# Nanobody variants against thiamine-phosphate synthase

The target is thiamine-phosphate synthase from Geobacillus thermodenitrificans.

Target sequence: MARITSEEMKERLAVYFIMGSQNSERPAEDVLKEALDGGVTLFQFREKGSAALEGEEKEALARQLQRLCRTYGVPFIVNDDVELAIAIDADGVHVGQDDEDARRVREKIGDKILGVSAHNVEEARAAIEAGADYIGVGPIYPTRSKDDANEAQGPGILRHLREQGITIPIVAIGGITADNTRAVIEAGADGVSVISAIASAPEPKAAAAALATAVREANLR

Starting nanobody, numbered sequentially along its chain: QVQLQESGGGLVQAGGSLRVSCAASGRPSFALTSAWFRQAPGKEREFLAAMSLLGRTQYGDSVRGRFTISRDYAKNSVDLQLDGLRPEDTAVYYCAARNFFSSDTSPESFDYWGQGTQVTVSS

Co-folded model of the target and the binder:
């Protein structure tokens, strides 16, 4: 399988849902099914938190959610855990600056999707050189969805990256809602990534649909 | 579970215009890549146009500049405006959809299909 094109990557980033077992009191599979019905275009399995699953239980949950994503044709991305991604034949991996080196990850996963967190121009350029297919930029707005979240940067970081010639697909994350999505897309992101805006929503299907609508409307400019 | 239903076909004089619509149920139309095809008697299905979630459009060479694909969010539909119609445009027009974006325009790359609507262009 060839590497994903930038054009397809941008479409996949539109509504990028991130979740693990600790992000909702409901079963993760039920939440994910509702979110997929609402129009999620990419899913990241991120299993973190004080009661996060490990070992065989983590792998079992990953495989369960992967099968569900496959029935919707939505790529399944594993956060951080490159060995798990390889073991279950995931569609890709996302790594941050404190994780395994992106160049090595690219070598290990071949043509699969590689996402890299980047907080500035230097990190974005390094991610491109390492062979990333997209970068994640955030937190854009204040958020409590990640215990390890950095200080919010505002949408200006997205404009800055584009002004500096960064053309790789960008997904924005951190405190994003349907109401602030337009500002994020207009600043230069290709899509939005959320955890609690969908996972903790009273109606995950409707929450996903609202995000998808907001992304599309912002792109009609 | 996704169901597609075309409407808006009919008889029109050459040079005229017609709008065909594709209503989706089971999932929002903006969660799908939607496309239009046509099939004239004795011919293979021909790709006409596609639209992605982000509003990216792709057109077949034979209809570029005459046909316009658009989305109607109130009706949850994807429409094809047919302008400058010619007798050669007479065909059954089909709506199709799939879960992902691709530049592949082959009919086999689409998962869901409508039943078709007849467009007849008189000379």
């Amino acid at each position: 399988m060839a590497r994903i094109t930038s054009e397809e990557m941008k479409e996949r980033l539109a509504v990028y849902f991130i979740m693990g077992s600790q992000n909702s009191e409901r079963p993760a599979e039920d939440v994910l099914k509702e979110a997929l019905d609402g129009g999620v275009t990419l899913f990241q399995f991120r299993e973190k938190g004080s009661a996060a699953l490990e070992g065989e239980e983590k792998e079992a949950l990953a495989r369960q959610l992967q099968r569900l994503c496959r029935t919707y044709g939505v790529p399944f991305i594993v956060n951080d855990d490159v060995e798990l991604a390889i073991a279950i034949d995931a569609d890709g991996v996302h790594v941050g600056q404190d994780d395994e080196d992106a160049r090595r990850v690219r070598e290990k996963i071949g043509d699969k999707i590689l996402g890299v967190s980047a907080h500035n121009v230097e990190e974005a350029r390094a991610a491109i050189e390492a062979g990333a297919d997209y970068i994640g930029v955030g937190p854009i707005y204040p958020t409590r969805s990640k215990d390890d979240a950095n200080e919010a940067q505002g949408p200006g970081i997205l404009r800055h990256l584009r002004e500096q010639g960064i053309t790789i697909p960008i997904v924005a994350i951190g405190g994003i809602t349907a109401d602030n999505t337009r500002a994020v897309i207009e600043a230069g992101a290709d899509g939005v990534s959320v955890i609690s805006a969908i996972a903790s929503a009273p109606e995950p299907k409707a929450a996903a649909a609202a995000l998808a609508t907001a992304v599309r409307e912002a792109n009609l400019r | 579970q996704v169901q597609l239903q075309e409407s808006g076909g009919g008889l029109v004089q050459a040079g005229g215009s017609l709008r065909v619509s594709c209503a989706a149920s089971g999932r929002p139309s903006f969660a799908l890549t939607s496309a239009w095809f046509r099939q004239a008697p004795g011919k293979e299905r021909e790709f006409l146009a596609a639209m992605s979630l982000l509003g990216r459009t792709q057109y077949g060479d034979s209809v570029r500049g005459r046909f316009t694909i658009s989305r109607d969010y109130a009706k949850n539909s994807v429409d094809l405006q047919l302008d400058g119609l010619r007798p050669e445009d007479t065909a059954v027009y089909y709506c199709a959809a799939r879960n992902f974006f691709s530049s592949d325009t082959s009919p086999e790359s689409f998962d869901y299909w409508g039943q078709g609507t007849q467009v007849t262009v008189s000379s």

All structures and binding outcomes described here are computed, and none has been measured.

## CDR1 and CDR2

### Variant 1

What do Pro28His and Phe30Tyr do in the binder's CDR1 loop?

Result: Predicted affinity decreases, so the starting design stays. Pro28 grazes target Asp37 and Gly38, while Phe30 rests against target Ala209 and Ala212 on a helix. The variant cannot be placed reliably, leaving its contacts unknown. Losing proline may loosen the loop, but the two effects cannot be separated.

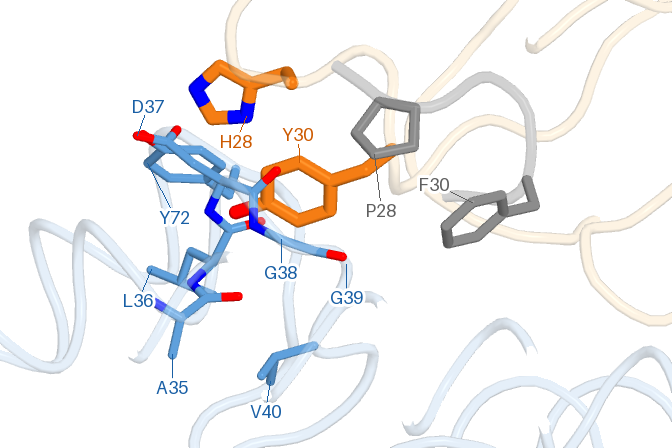
Phe30Tyr and Pro28His overlaid on the earlier pose, with old side chains gray, new ones orange and target residues, including Asp37, Gly38 and Tyr72, blue. These views use one predicted model apiece and draw its polar contacts as dashes; some don't hold up in repeat predictions, and the text doesn't count them.

### Variant 2

How do Ser52Thr and Leu53Phe in CDR2 affect binding?

Result: This variant is predicted to bind better and becomes the best design so far. Thr52 keeps serine's hydrogen bond to target Glu11 and also packs against that residue. Where Leu53 meets target Ala14, Phe53 reaches Ala212 and Arg216 as well and adds a backbone hydrogen bond to Glu11. The larger ring plausibly bridges the two target helices, though either mutation could supply the gain.

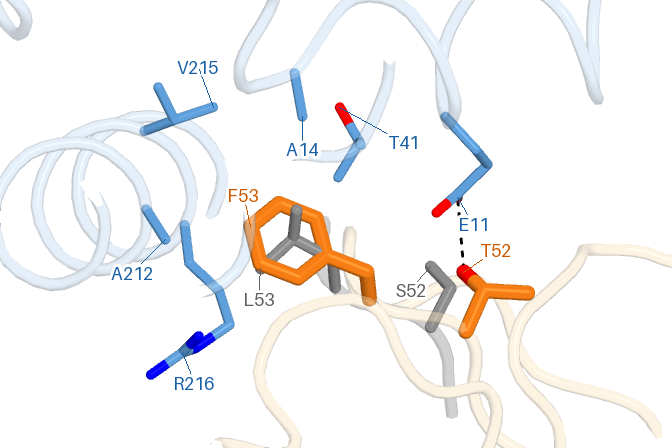
Leu53Phe and Ser52Thr with target Glu11, Ala14, Ala212 and Arg216.

### Variant 3

What follows from Phe30Ser and Phe53Leu in the binder?

Result: The pair is predicted to bind worse and is dropped. Both phenylalanines lie against target Ala212 and Arg216. No dependable pose emerges for the variant, but smaller side chains would probably cover less of this helix.

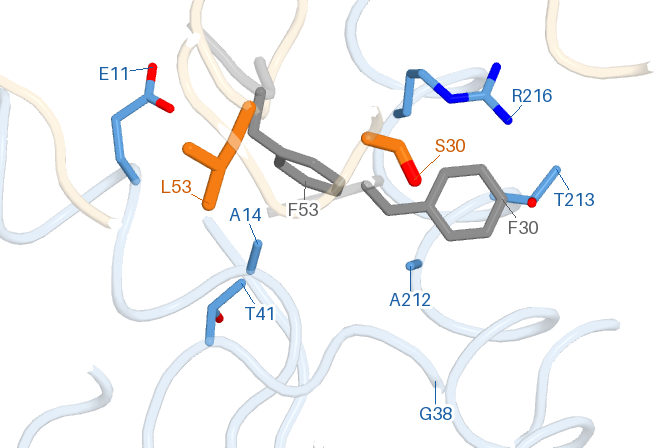
Phe53Leu and Phe30Ser with target Ala14, Ala212 and Arg216.

### Variant 4

How does the binder fare with Arg27Pro and Phe53Met?

Result: Predicted affinity decreases sharply. Arg27 leans on target Tyr72, and Phe53 spans target Ala14, Ala212 and Arg216. The new contacts are uncertain. Proline lacks arginine's reach, and methionine, although nonpolar, may be a poor substitute for a flat, rigid ring.

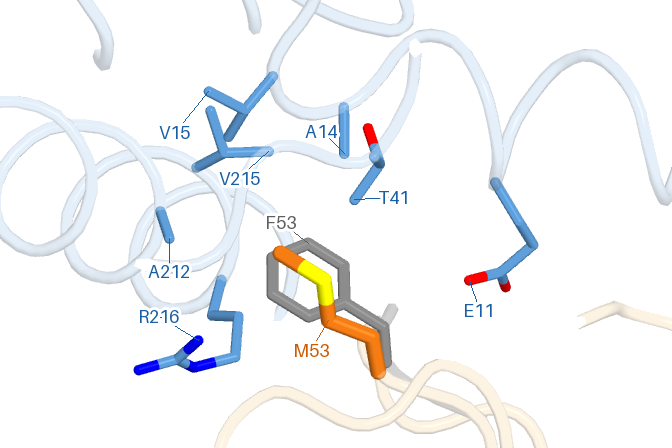
Phe53Met with target Ala14, Val15, Ala212 and Arg216.

## The loops facing the target's N-terminal helix and its surroundings

### Variant 5

What if the binder's Phe53Met comes with Phe101Glu in CDR3?

Result: This combination is predicted to bind far worse. It removes both the ring beside target Ala14 and the ring lying along target Glu7, Glu8 and Glu11. The model finds no trustworthy arrangement, but a glutamate facing that acidic stretch would likely be repelled.

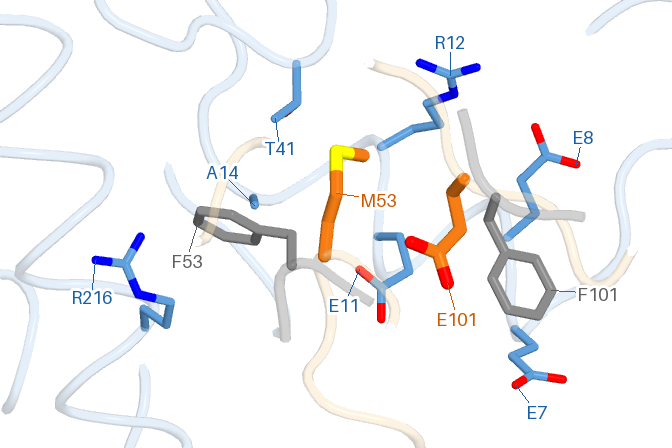
Phe53Met and Phe101Glu overlaid on the earlier pose, with target Glu7, Glu8, Glu11 and Ala14.

### Variant 6

What is the effect of the binder mutations Ala31Leu and Thr52Tyr?

Result: Predicted affinity decreases. Ala31 only brushes target Gly39, whereas Thr52 hydrogen-bonds to target Glu11. Both replacements are bulkier, and tyrosine holds its hydroxyl much farther from the backbone. Crowding or a lost hydrogen bond is plausible, although there is no reliable structure to show either.

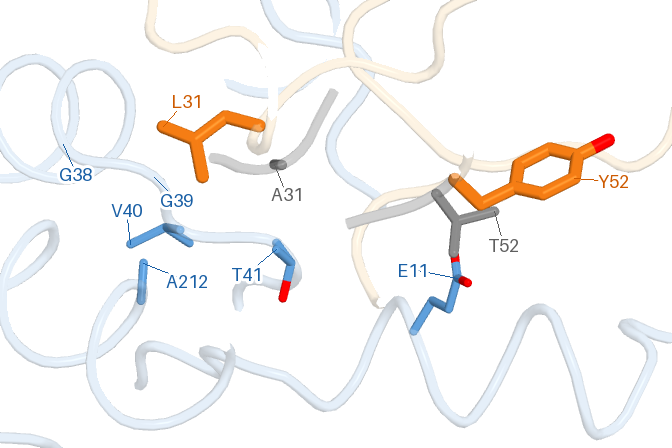
Ala31Leu and Thr52Tyr with target Glu11, Gly38 and Gly39.

### Variant 7

How does the binder respond to Arg27Leu and Phe53Asp?

Result: It is predicted to bind much worse, and variant 2 remains the best design so far. Leucine replaces the arginine beside target Tyr72, and aspartate replaces the ring beside target Ala14, Ala212 and Arg216. Their placement is unresolved. Burying a short, charged side chain against alanines probably costs more than any attraction to Arg216 returns.

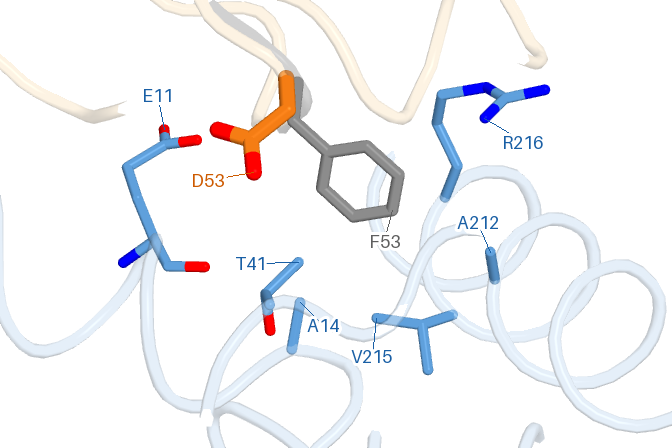
Phe53Asp overlaid on the earlier pose, with target Ala14, Ala212 and Arg216.

### Variant 8

What happens with Phe100Glu and Phe101Tyr in CDR3?

Result: Predicted affinity increases, and both mutations are carried forward. Binder position 100 makes only glancing contact with target Arg12, before and after. Tyr101 preserves the ring's packing along target Glu7, Glu8 and Glu11 and adds a hydrogen bond to Glu7, which may help, although neither mutation is tested alone.

Other binder residues shift too. Phe53 gains contact with target Val15, and Leu54 with target Ala14. Arg56 moves its salt bridge from target Glu11 to Glu7, while Phe30 loses contact with target Arg216.

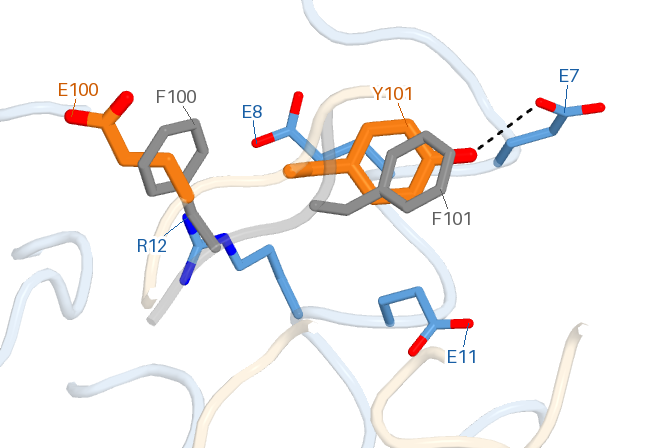
Phe101Tyr and Phe100Glu with target Glu7, Glu8, Glu11 and Arg12.

### Variant 9

Where do Leu32Phe and Phe53Tyr leave the binder?

Result: It is predicted to bind far worse than variant 8. Leu32 lightly touches target Glu11 and Arg12, and Phe53 now nestles among target Ala14, Val15, Thr41 and Arg216. The variant has no convincing pose. Tyrosine's hydroxyl may lack room or a partner there, or the larger Phe32 may disturb the loops.

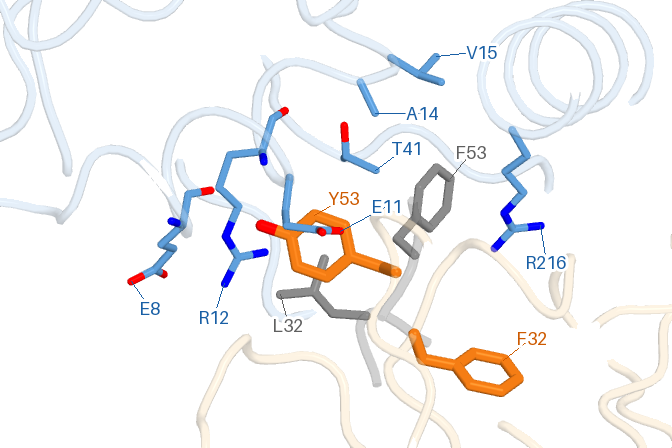
Phe53Tyr and Leu32Phe overlaid on the earlier pose, with target Glu11, Arg12, Val15 and Thr41.

### Variant 10

What comes of Thr52Ser and Arg56Gly in CDR2?

Result: There is a large decrease in predicted affinity. Thr52 packs against and hydrogen-bonds to target Glu11, while Arg56 forms a salt bridge with target Glu7. The new geometry is uncertain, but serine lacks threonine's methyl group, and glycine cannot make the salt bridge and may leave the loop too flexible.

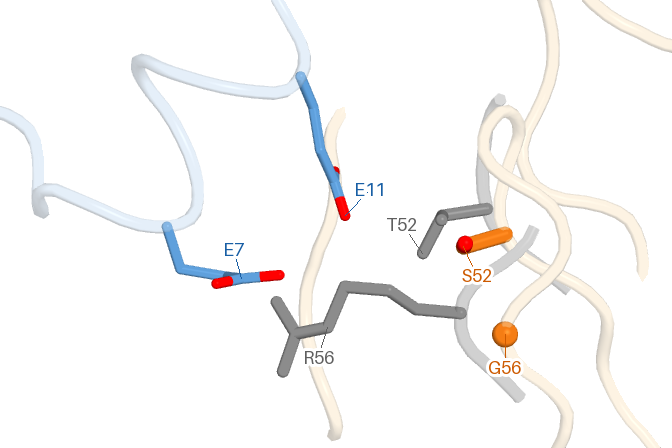
Thr52Ser and Arg56Gly with target Glu7 and Glu11.

### Variant 11

How do Phe30Val, Arg56Asn and Tyr101Arg, one in each CDR, act together?

Result: Predicted affinity decreases steeply. Beforehand, Phe30 covers target Gly38 and Gly39, Arg56 pairs with target Glu7, and Tyr101 lies along target Glu7, Glu8 and Glu11. Arginine might seem suited to those glutamates, yet the variant cannot be positioned with confidence. Lost ring packing and a lost salt bridge may outweigh any new attraction.

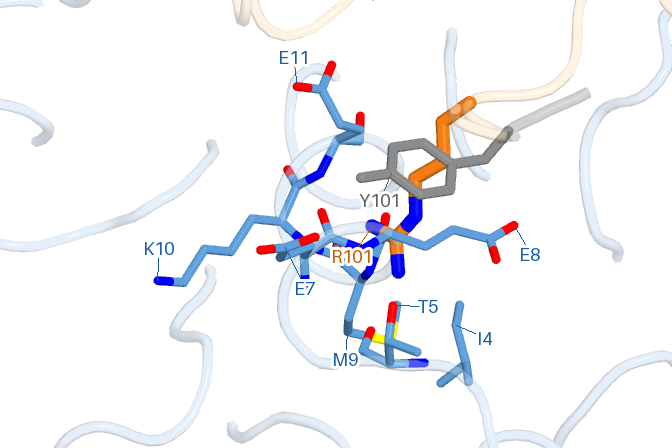
Tyr101Arg overlaid on the earlier pose, with target Glu7, Glu8 and Glu11.

### Variant 12

What do Ala31Asp and Phe53His mean for the binder?

Result: This variant is predicted to bind much worse. Ala31 now skims target Arg216, so aspartate could in principle find a charge partner, but no reliable pose supports that. Histidine keeps a ring at binder position 53, though a smaller, more polar one that may suit target Ala14 and Val15 poorly.

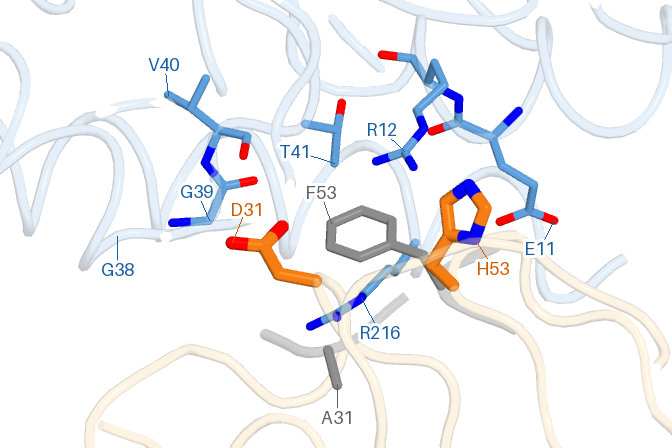
Phe53His and Ala31Asp overlaid on the earlier pose, with target Glu11, Gly39, Thr41 and Arg216.

### Variant 13

How does binding change with Glu100Pro and Tyr101Arg in CDR3?

Result: Predicted affinity decreases greatly. Glu100 has little contact to lose at target Arg12, but proline could reshape the loop. Arginine removes the ring that packs along the target's glutamates and the hydroxyl available to its Glu7. With the variant's contacts undetermined, either explanation remains possible.

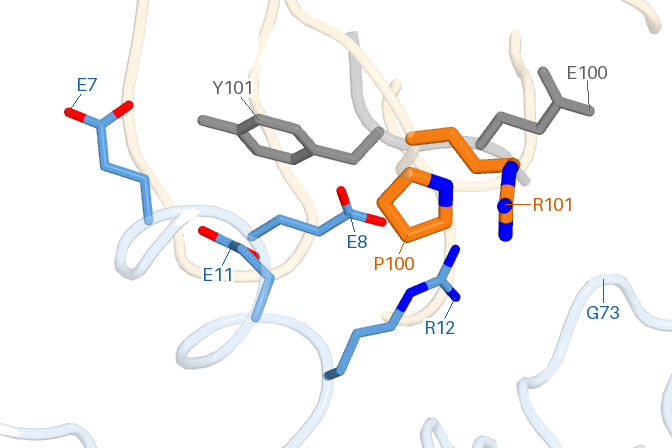
Tyr101Arg and Glu100Pro overlaid on the earlier pose, with target Glu7, Glu8, Glu11 and Arg12.

## The surface around target Gly38 and Arg216

### Variant 14

What happens when the binder takes Phe30Asn and Phe53Arg?

Result: It is predicted to bind far worse, leaving variant 8 as the best design so far. Polar side chains replace the rings over target Gly38 and Gly39 and beside target Ala14 and Val15. The binding arrangement is unclear, but Arg53 would probably bring charge into a largely nonpolar site, close to the target's positive Arg216.

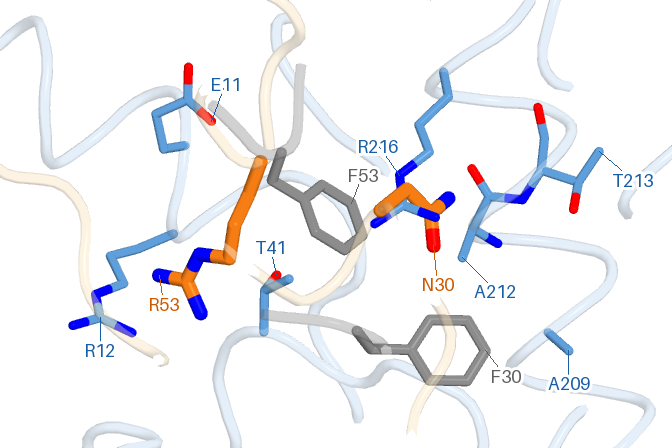
Phe53Arg and Phe30Asn overlaid on the earlier pose, with target Thr41, Ala212 and Arg216.

### Variant 15

What is the combined effect of Arg27His, Phe30Tyr and Tyr101Trp in the binder?

Result: The variant is predicted to bind better, and all three mutations are kept. His27 stays against target Tyr72 and hydrogen-bonds to its backbone, whereas Arg27 bonds to the backbone of target Thr71. Tyr30 retains phenylalanine's contact with target Gly38 and Gly39 and extends to Ala212 and Arg216. Trp101 still lies along target Glu7, Glu8 and Glu11 but gives up the hydrogen bond to Glu7, so that bond appears dispensable.

Broader aromatic coverage may explain the gain, though no single mutation can be credited. Phe30Tyr also appears in variant 1, where predicted affinity decreases, so the accompanying residues seem to matter.

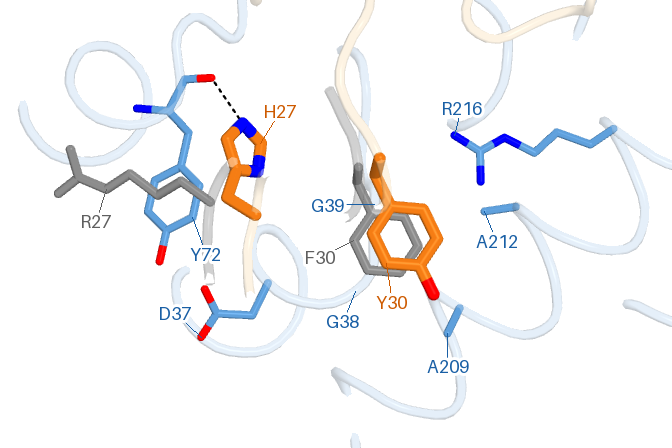
Phe30Tyr and Arg27His with target Gly38, Gly39, Tyr72, Ala212 and Arg216.

### Variant 16

How does the binder fare with Ser29Tyr, Phe53Glu and Leu54Tyr?

Result: Predicted affinity decreases sharply from variant 15, and the mutations are discarded. Ser29 scarcely meets target Arg216, Phe53 fits among target Ala14, Val15, Thr41, Ala212 and Arg216, and Leu54 rests on target Glu11 and Ala14. No credible pose is found. Glutamate likely mismatches the ring's site, and the tyrosines may add crowding.

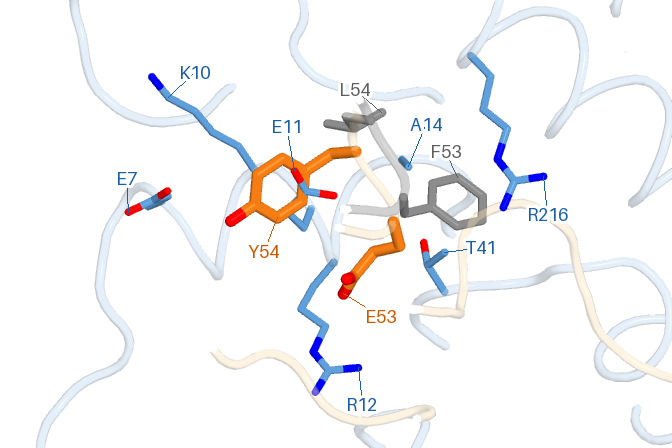
Leu54Tyr and Phe53Glu overlaid on the earlier pose, with target Glu11, Ala14, Thr41 and Arg216.

## The whole interface

Variant 15 is the best overall, carrying Arg27His, Phe30Tyr, Ser52Thr, Leu53Phe, Phe100Glu and Phe101Trp relative to the start. It is predicted to bind far better than the starting nanobody, with moderate confidence in the modelled interface.

Final sequence: QVQLQESGGGLVQAGGSLRVSCAASGHPSYALTSAWFRQAPGKEREFLAAMTFLGRTQYGDSVRGRFTISRDYAKNSVDLQLDGLRPEDTAVYYCAARNEWSSDTSPESFDYWGQGTQVTVSS

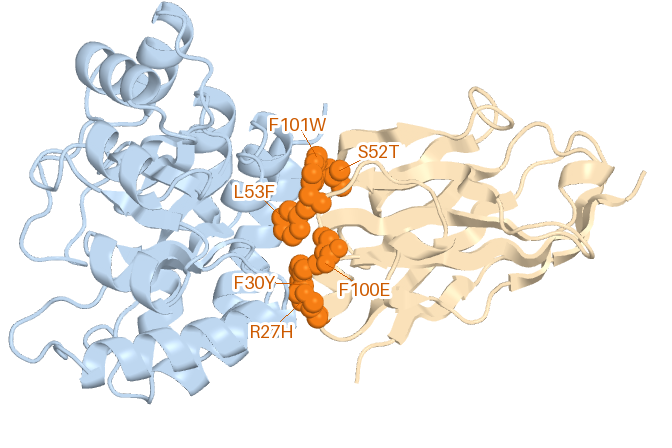
The final complex, with the target pale blue, the binder pale orange and side chains that differ from the start as orange spheres.

The predictions favor phenylalanine at binder position 53, between the target helices bearing Ala14 and Arg216. Every variant that replaces it is predicted to bind worse, though each also carries other mutations. Beside it, they favor a compact hydrogen-bonding residue, Thr52, at target Glu11, with the nonpolar Leu54 retained against target Ala14.

Aromatic side chains are also favored at binder position 101, along target Glu7, Glu8 and Glu11, and at position 30, across target Gly38, Gly39 and Ala212. His27 is compatible with target Tyr72, and the lightly engaged position 100 accepts glutamate. The binder's arginines are less clear-cut: in the final model, Arg56 no longer pairs with target Glu7 and sits near the like-charged target Arg221, while framework Arg71 lies against target Arg216.

With the caution that all mutations are tested in combination, the predictions argue against charged, more polar or smaller residues at binder position 53, either charge at 101, small side chains at 30, a bulky ring at 52, and new prolines at 27 or 100. Even on the target's acidic helix, they favor preserving aromatic packing over trading it for an opposite charge.